# Covering the Acidic Helix and Hydrophobic Patch of HD_0986 with a Three-Helix Minibinder

## The surface being covered

The target was the putative double-stranded DNA mimic protein HD_0986, from Gammaproteobacteria. The binder covered a two-part surface. One part was a helix that presents aspartates alongside a tyrosine and aliphatic side chains. The other was a greasy patch on a short helix, bordered by a loop and a strand with exposed polar groups. The binder, an 84-residue minibinder, met this surface mainly with its second and third helices. Structures and binding outcomes alike were computed; no laboratory affinity measurement stands behind them.

Target sequence: MHKLTPDEAIDIAYDIFLEMAGEHLEPADILLFNLQFEERGAVEMVETSDRWEEEIGTLIDPTAFAEVWVGLVNDKDEMDDVFARFLISHQAENREYHVIWKE

Starting binder sequence: MEKEKEEARKLYLEVLESGKKFVEKAEKEGADPKIIAKQKTLGRDVKQLLKFLEKIETKEEVEEMVEYLDIIIARMEAVKKELQ

Predicted structure:
Amino acid sequence: MHKLTPDEAIDIAYDIFLEMAGEHLEPADILLFNLQFEERGAVEMVETSDRWEEEIGTLIDPTAFAEVWVGLVNDKDEMDDVFARFLISHQAENREYHVIWKE
Amino acid sequence: MEKEKEEARKLYLEVLESGKKFVEKAEKEGADPKIIAKQKTLGRDVKQLLKFLEKIETKEEVEEMVEYLDIIIARMEAVKKELQ
Repeated sequence: MHKLTPDEAIDIAYDIFLEMAGEHLEPADILLFNLQFEERGAVEMVETSDRWEEEIGTLIDPTAFAEVWVGLVNDKDEMDDVFARFLISHQAENREYHVIWKE
Repeated sequence: MEKEKEEARKLYLEVLESGKKFVEKAEKEGADPKIIAKQKTLGRDVKQLLKFLEKIETKEEVEEMVEYLDIIIARMEAVKKELQ
């Protein structure tokens, strides 16, 4: 099974995010978003099995997914305002994904 | 209008290539991954704006797209200063 690299996962998350903005996306929105994407490591997968069931309503195999956060970074390059978290399947065929929005 | 569009297209492509080279060099030199990620995101923004540029049909819209590119360039320069 090919595992997504951090760059590949972010590219997919970026495209999903833009698709969710829909056909009303305008050039100025790209500038306004000024968002950062950050891939998260495997540690979250180990601690997250029960959390993911709570957050997305189903059990998943966390080792089958890459996790990407999208949000704003502060002056210390820390992402302190996370807008969404993406789970993106490493499996490319009919690629499964889940999006968890900040409430 | 085709001349203005082609000139803008060339500017966009130059910024993309410059950003790509900067990232490649920064990665070889072991620069802070957070800074590299910021530059990569700006490159994705430029690519998306270029897609909008290809669909534009008026000089006024082309001029706006160049202004947007200038904003991205300023952001890229700010990121580069973080590495100094």

In the starting design, binder Arg44 on helix 2 paired with target Asp11 and lay against Ile10 and Tyr14. Binder Leu49, Phe52 and Tyr68 covered the patch from target Pro27 to Leu31. This design was the first current lead.

## The aspartate helix and the helix 3 contacts

Predicted affinity after p.Arg44Leu, p.Met65Phe and p.Tyr68Trp stood far below that of the current lead, which was kept. Arg44 had formed a salt bridge with target Asp11, while Met65 touched Pro27 and Tyr68 covered Pro27, Ala28 and Leu31. The model could not place this candidate reliably, so its new contacts are unknown. Leucine cannot pair with an aspartate, a likely handicap, but the three changes were not separated.

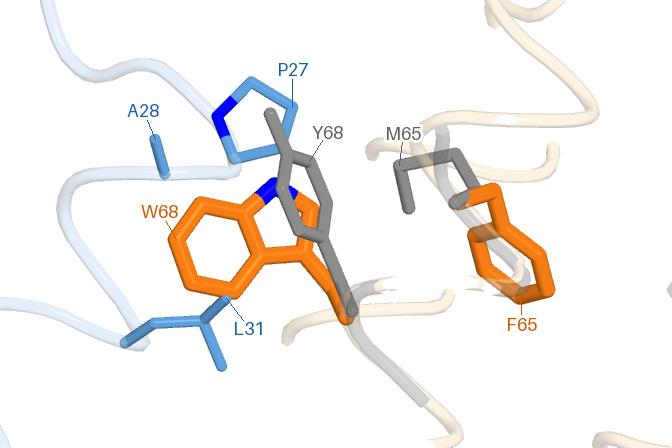
Binder changes p.Tyr68Trp and p.Met65Phe near target Pro27, Ala28 and Leu31, laid onto the earlier design's pose, with the old side chains gray, the new ones orange and the target's residues blue. These views use one predicted model apiece and draw its polar contacts as dashes; the description keeps to bonds found in a majority of the models.

The p.Lys40Met, p.Arg75Lys variant's modelled binding to the target fell far short of the current lead's, and the lead stayed in place. Binder Lys40 had paired with target Asp7. On helix 3, Arg75 had hydrogen-bonded to the side chain of Asn34 and the backbone of Leu31. No dependable placement emerged for the candidate. Methionine gave up the positive charge facing Asp7, which probably hurt, though the pair leaves the share of each change open.

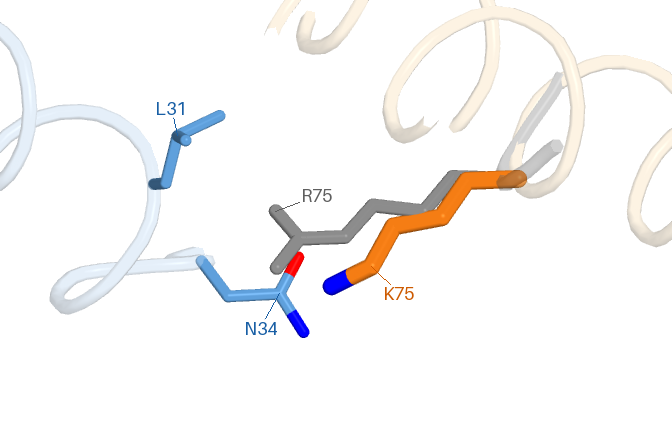
Binder change p.Arg75Lys near target Leu31 and Asn34, laid onto the earlier design's pose.

Next came the binder carrying p.Arg44Phe and p.Tyr68Lys, which was predicted to bind the target far less well than the current lead and was set aside. The first change removed the charge facing target Asp11. The second put a charged chain where an aromatic ring had covered Pro27, Ala28 and Leu31. The candidate's own contacts could not be modelled with confidence. Each half looks like a chemical mismatch, but the result does not say which mattered more.

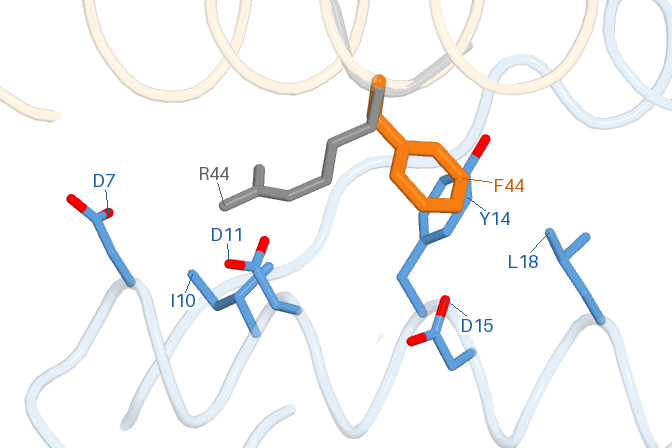
Binder change p.Arg44Phe near target Asp7, Ile10, Asp11, Tyr14, Asp15 and Leu18, laid onto the earlier design's pose.

## The center of helix 2 and the Leu25 to Ile30 patch

Predicted affinity after p.Gln48Ala and p.Glu82Lys stood above that of the current lead, and this candidate became the new lead. Binder Gln48 had touched target Leu18 and Ile30; the smaller Ala48 sat against Tyr14 instead. At the end of helix 3, Glu82 had faced Asp77 with like charge, whereas Lys82 formed a salt bridge with it. Replacing repulsion with attraction probably helped, although the two changes arrived together. Arg44 lost a backbone hydrogen bond to Tyr14 along the way.

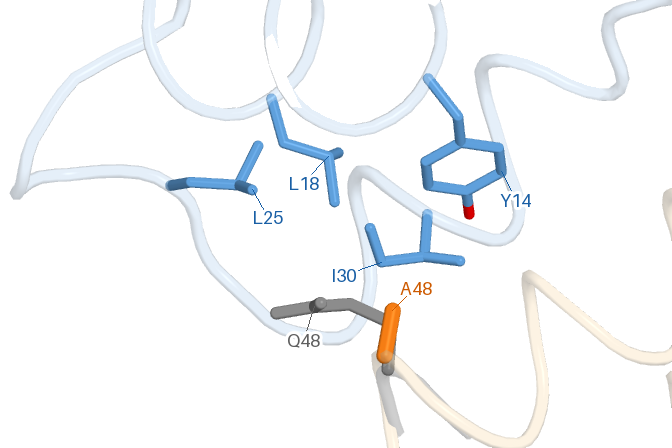
Binder change p.Gln48Ala near target Tyr14, Leu18, Leu25 and Ile30.

The p.Leu49His variant's modelled binding to the target was far weaker than the current lead's, so the lead did not change. This was a single change, so the outcome belongs to position 49 alone. Binder Leu49, on helix 2, had rested on target Pro27 and Ile30. The histidine version could not be placed with any certainty. The likely reason is that a polar ring is a poor substitute for an aliphatic side chain between two hydrophobic residues.

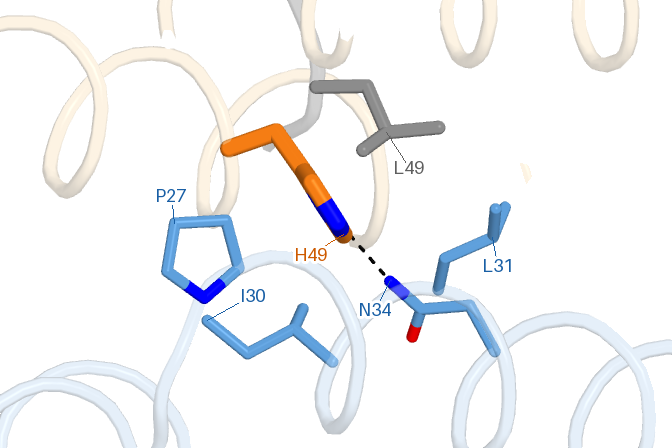
Binder change p.Leu49His near target Pro27, Ile30, Leu31 and Asn34.

The following candidate carried p.Phe52Arg and p.Lys82Met, and was expected to bind the target far more weakly than the current lead, which was retained. Binder Phe52 had covered target Leu25, Glu26 and Pro27, and Lys82 had held its salt bridge with Asp77. No trustworthy picture of the new contacts was available. One change placed a charge against a largely hydrophobic patch while the other erased a charge facing an aspartate. Both plausibly cost binding, in unknown proportion.

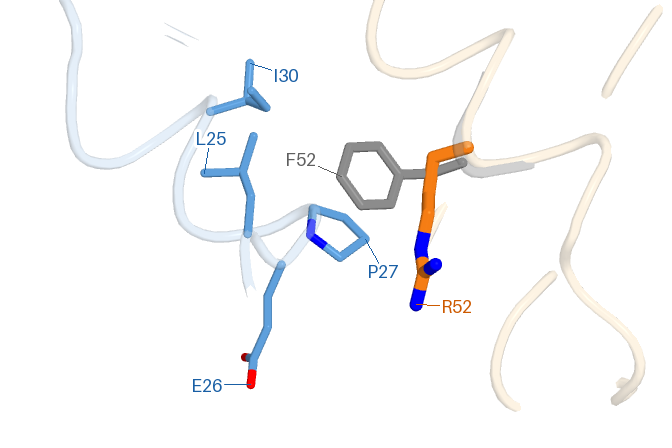
Binder change p.Phe52Arg near target Leu25, Glu26, Pro27 and Ile30, laid onto the earlier design's pose.

## Around Tyr14 on the aspartate helix

Predicted affinity after p.Arg44Leu, this time made alone, stood far below that of the current lead, and the lead was kept. In that lead, binder Arg44 bridged both Asp7 and Asp11 of the target while lying along Ile10 and Tyr14. The leucine variant had no reliably modelled contacts. Leucine could still offer a hydrophobic surface, so the lost positive charge is the likeliest cause.

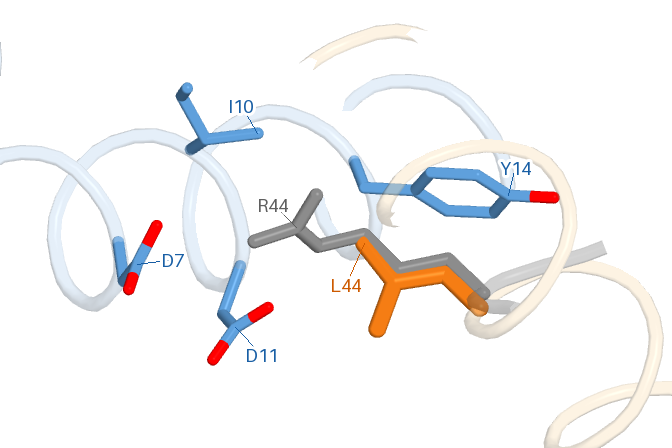
Binder change p.Arg44Leu near target Asp7, Ile10, Asp11 and Tyr14, laid onto the earlier design's pose.

The p.Arg44Lys, p.Asp45Ser variant's computed binding to the target trailed the current lead's by a wide margin, and it was not carried forward. Lysine preserved the positive charge near target Asp7 and Asp11. Serine shortened a side chain that had hydrogen-bonded to Tyr14 and touched Ile30. The placement was too uncertain to show what survived. Serine's shorter reach may have contributed, but the pairing leaves lysine at position 44 untested on its own.

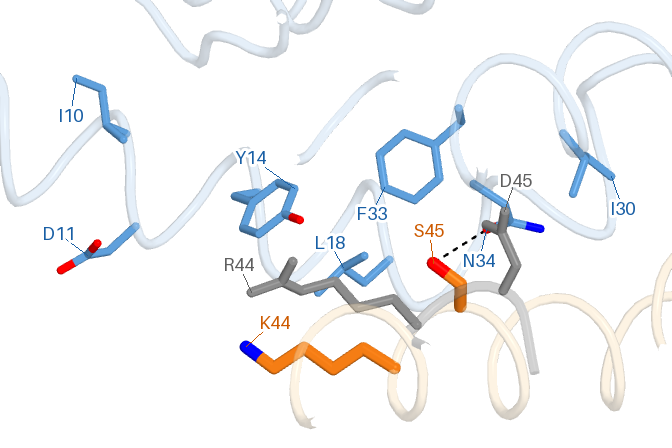
Binder changes p.Arg44Lys and p.Asp45Ser near target Ile10, Asp11, Tyr14, Leu18, Ile30, Phe33 and Asn34.

Then came the binder with p.Arg44Lys and p.Phe52Arg, which was predicted to fall far below the current lead in binding the target; the lead remained. Position 44 again kept its positive charge, while position 52 exchanged an aromatic ring for a charged chain beside target Leu25, Glu26 and Pro27. The model offered no firm placement. The arginine probably suited Leu25 and Pro27 poorly, but lysine's contribution again stayed hidden behind a second change.

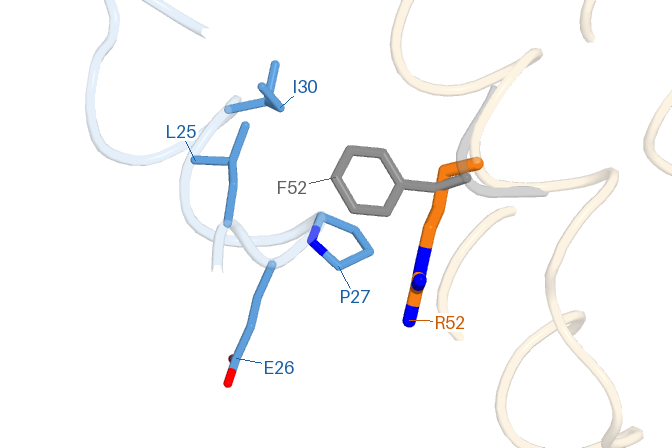
Binder change p.Phe52Arg near target Leu25, Glu26, Pro27 and Ile30, laid onto the earlier design's pose.

Predicted affinity after p.Ala37Glu, p.Asp45Ser and p.Ala48Pro stood below that of the current lead, which was kept. Here the binder settled differently on the target. Glu37 made no lasting contact. Ser45 left Tyr14 and Ile30 for Phe37 and Glu38, and Pro48 left Tyr14 for Leu18, Phe33 and Asn34. Proline is poorly tolerated inside a helix, which may have contributed to the shift, but no single change can be blamed.

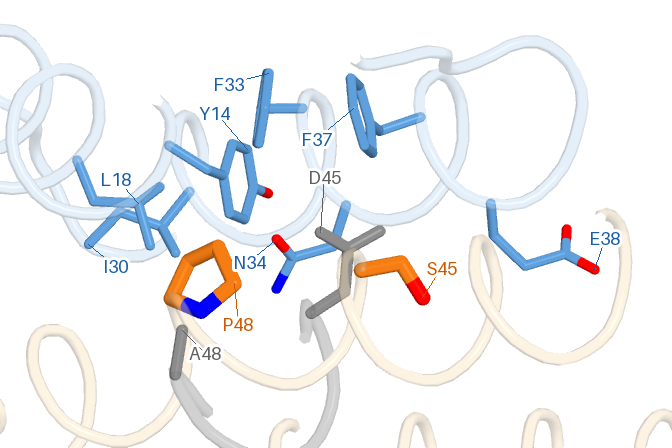
Binder changes p.Ala48Pro and p.Asp45Ser near target Tyr14, Leu18, Ile30, Phe33, Asn34, Phe37 and Glu38.

## The strand edge and the neighboring patch

The p.Lys38Arg variant's modelled binding to the target surpassed the current lead's, and it became the new lead. Binder Lys38 had made only slight contact with target Gln36. Arg38 hydrogen-bonded to the side chain of Asn34 and the backbone of Leu35, and also touched Val73. Binder Lys34 gained a salt bridge with Glu78, and the backbones of Arg44 and Asp45 gained hydrogen bonds to Tyr14. As a lone change it earns the credit, probably because arginine's larger polar group can form more hydrogen bonds.

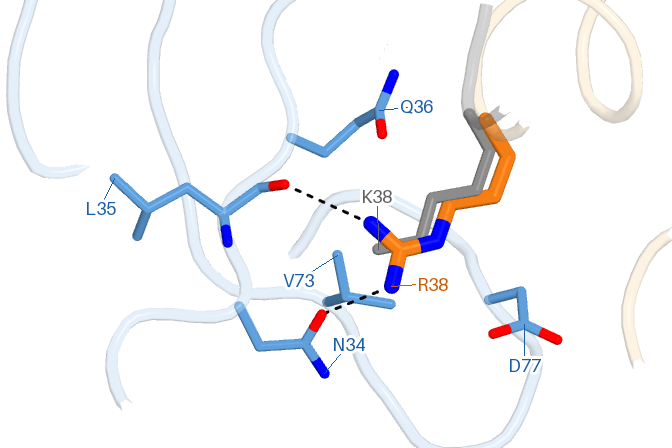
Binder change p.Lys38Arg near target Asn34, Leu35, Gln36, Val73 and Asp77.

The next candidate carried only p.Tyr68His, and was predicted to bind the target far less well than the current lead, which stayed. Binder Tyr68 on helix 3 had covered target Pro27, Ala28 and Leu31. Where the histidine would sit could not be settled. Both side chains are aromatic, but histidine is smaller and more polar, which likely suits this hydrophobic surface less well.

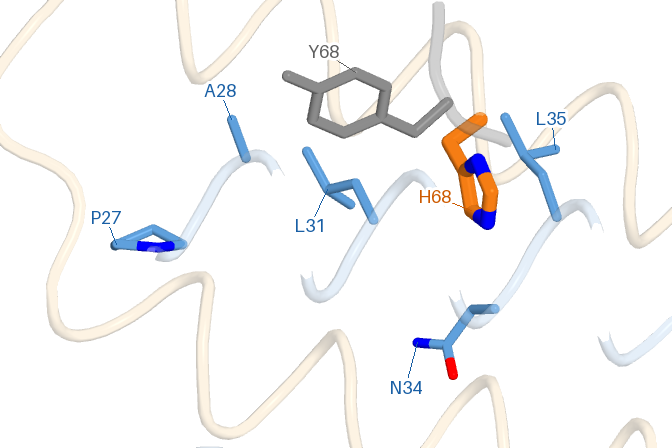
Binder change p.Tyr68His near target Pro27, Ala28, Leu31, Asn34 and Leu35.

Predicted affinity after p.Phe52Leu stood about level with that of the current lead, and the lead was not replaced. Phe52 had touched target Leu25, Glu26 and Pro27; Leu52 kept only Pro27. The Lys34 salt bridge with Glu78 disappeared, as did the contacts of binder Ala48 with Ile30 and Ile71 with Leu31. These losses alone would suggest a weaker binder, so the contacts do not explain the near tie. Leucine did at least remain hydrophobic.

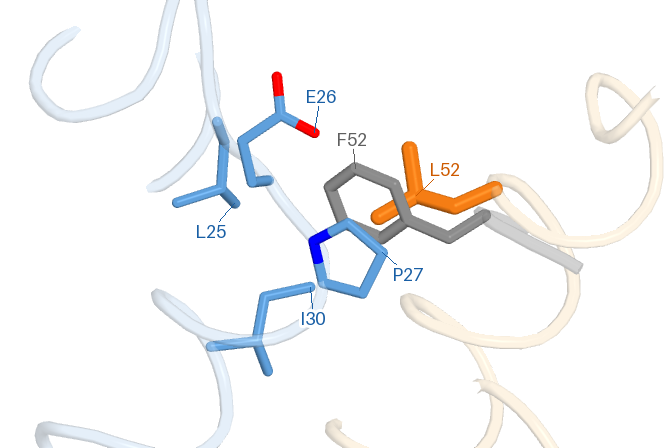
Binder change p.Phe52Leu near target Leu25, Glu26, Pro27 and Ile30.

The p.Thr41Leu, p.Arg75Leu variant's computed binding to the target was far poorer than the current lead's, and the lead held. Binder Thr41 had hydrogen-bonded to target Gln36, and Arg75 to the side chain of Asn34 and the backbone of Leu31. The candidate's contacts could not be assigned. Leucine's side chain cannot hydrogen-bond, so both positions lost that ability, a probable cost that cannot be divided between them.

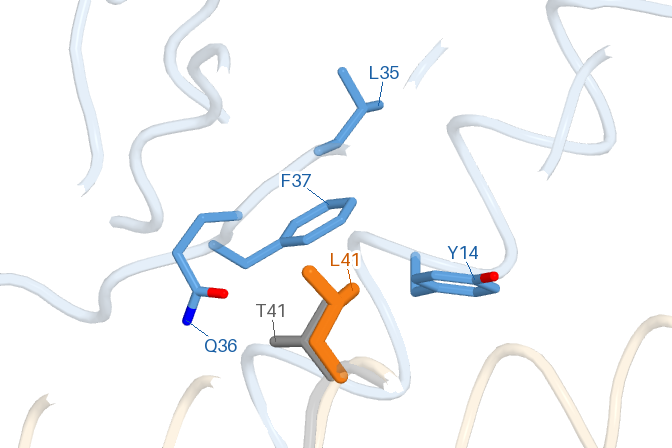
Binder change p.Thr41Leu near target Tyr14, Leu35, Gln36 and Phe37, laid onto the earlier design's pose.

## The polar seam along helix 2

The binder was then given p.Ala8Val, p.Thr41Gln and p.Asp45Asn, and was predicted to outperform the current lead in binding the target, so it took over as lead. Position 8, on helix 1, touched nothing before or after. Gln41 moved from Gln36 to Asn34. Asn45 kept the side-chain hydrogen bond to Tyr14 and added others to the backbones of Ile30 and Phe33. Arg38 gave up Asn34 and Val73 for Asp77, and Lys34 lost its salt bridge with Glu78. Asparagine stayed polar while shedding a negative charge near an acidic helix, a plausible benefit, though the changes came as a set.

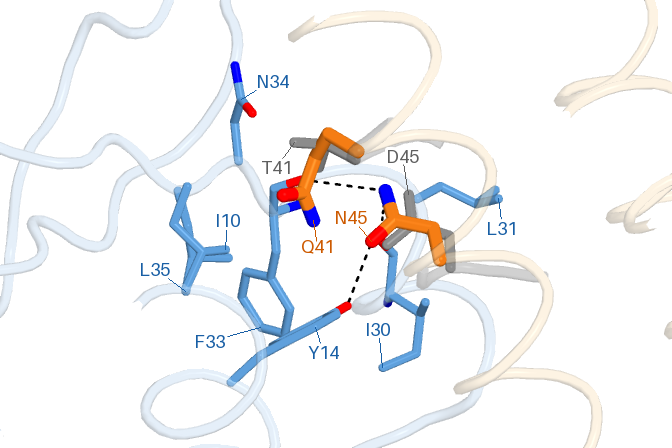
Binder changes p.Asp45Asn and p.Thr41Gln near target Ile10, Tyr14, Ile30, Leu31, Phe33, Asn34 and Leu35.

Predicted affinity after p.Met1Pro and p.Asn45His stood above that of the current lead, and the candidate was carried forward as the new lead. Residue 1 made no lasting contact in either version. His45 hydrogen-bonded to the side chains of Tyr14 and Asn34 and to the backbone of Phe33, while lying against Tyr14, Ile30 and Phe33. The likely advantage is a ring that offers both polar and aromatic character, although the changes were not tested apart.

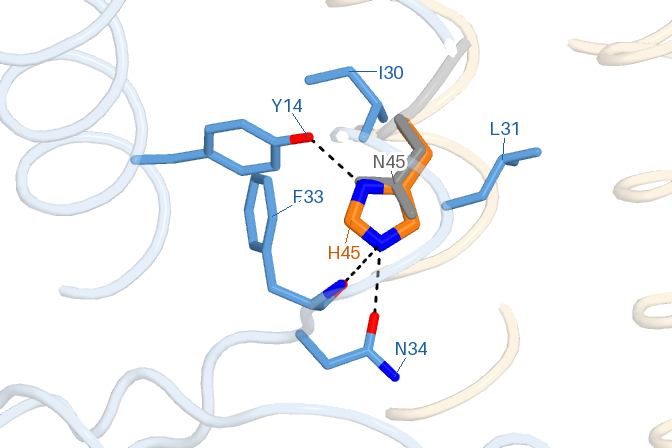
Binder change p.Asn45His near target Tyr14, Ile30, Leu31, Phe33 and Asn34.

The p.Ala48Gln, p.Phe52Leu, p.Glu64Lys variant's modelled binding to the target dropped far below the current lead's, and the lead was kept. Binder Ala48 had sat against target Tyr14 and Ile30, and Phe52 against Leu25, Glu26, Pro27 and Ile30; Glu64 had no steady partner. The new arrangement was not modelled reliably. Glutamine's bulk may have crowded the space alanine filled, but the three changes cannot be disentangled.

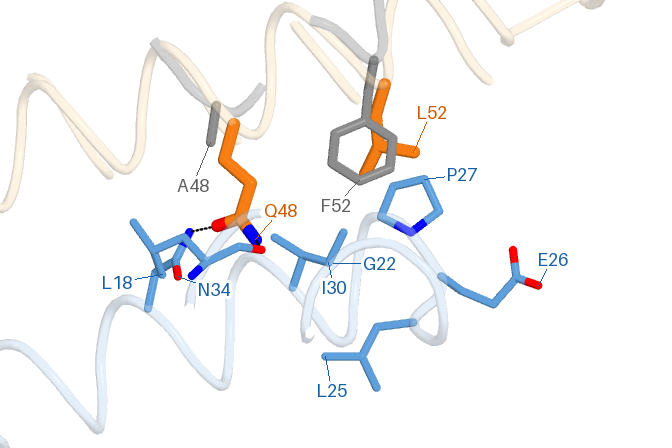
Binder changes p.Ala48Gln and p.Phe52Leu near target Leu18, Gly22, Leu25, Glu26, Pro27, Ile30 and Asn34.

Another candidate combined p.Glu64Lys with p.Tyr68His, and was predicted to bind the target far more weakly than the current lead, which was retained. Glu64 had made no steady contact, whereas Tyr68 still covered target Pro27, Ala28 and Leu31. Again no confident arrangement was found. Histidine's smaller, more polar ring probably accounts for part of the loss, with the role of Lys64 unresolved.

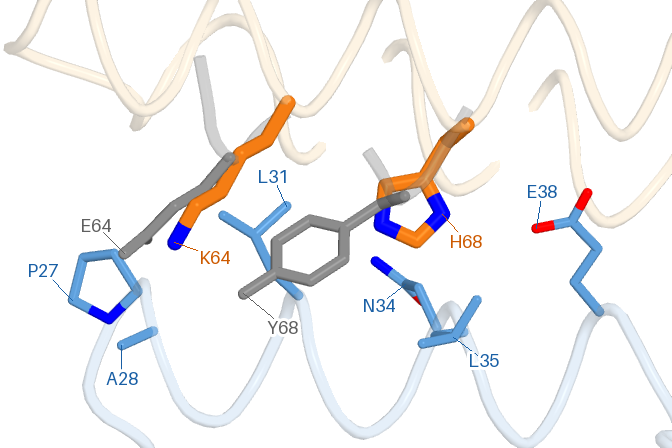
Binder changes p.Tyr68His and p.Glu64Lys near target Pro27, Ala28, Leu31, Asn34, Leu35 and Glu38.

The overall best design was therefore the one that introduced Pro1 and His45. It was predicted to bind far better than the starting design.

Final binder sequence: PEKEKEEVRKLYLEVLESGKKFVEKAEKEGADPKIIARQKQLGRHVKALLKFLEKIETKEEVEEMVEYLDIIIARMEAVKKKLQ

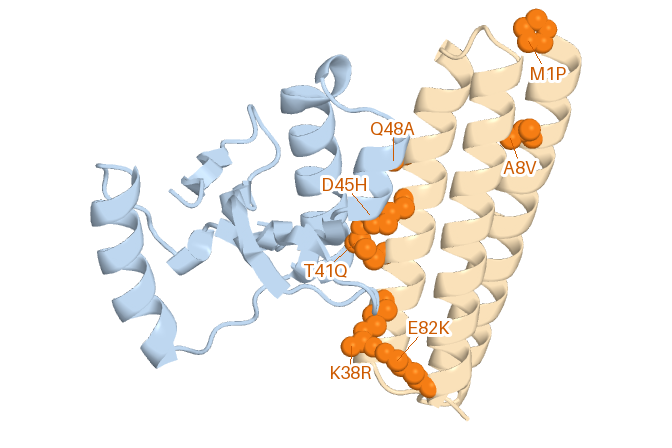
The whole final complex, with the target pale blue, the binder pale orange and the side chains that differ from the start shown as orange spheres.

## What this target wants from a binder

The predictions favor a positively charged helix 2 against the target's aspartate helix. In the final model, binder Lys40 paired with Asp7, Arg44 with Asp7 and Asp11, and Lys51 with Asp15. Arginine at 44 is the best supported of these, since leucine alone there was predicted to be far worse. Lysine at 44 failed only alongside other changes, so it remains an open question.

Against Pro27, Ala28, Ile30 and Leu31, the predictions favor hydrophobic side chains: Leu49, Phe52, Met65, Tyr68, Ile71 and Ile72. Histidine should be avoided at 49 and 68, where single changes were predicted to be very costly. Position 52 tolerated leucine on its own, while arginine there appeared only in failing pairs.

Between these regions, the favored side chains are polar ones that can reach the strand. Arginine at 38 has the clearest support, having been tested alone. Histidine at 45 and glutamine at 41 look promising, but arrived with other changes. Small alanine at 48 fits the evidence so far, while proline and glutamine there both came in weaker combinations. Arg75 is worth keeping for its hydrogen bond to the Leu31 backbone and its salt bridge with Asp77, though its replacements were never tested alone. Near Asp77, a positive charge at 82 seems a better choice than a negative one, again without a test in isolation.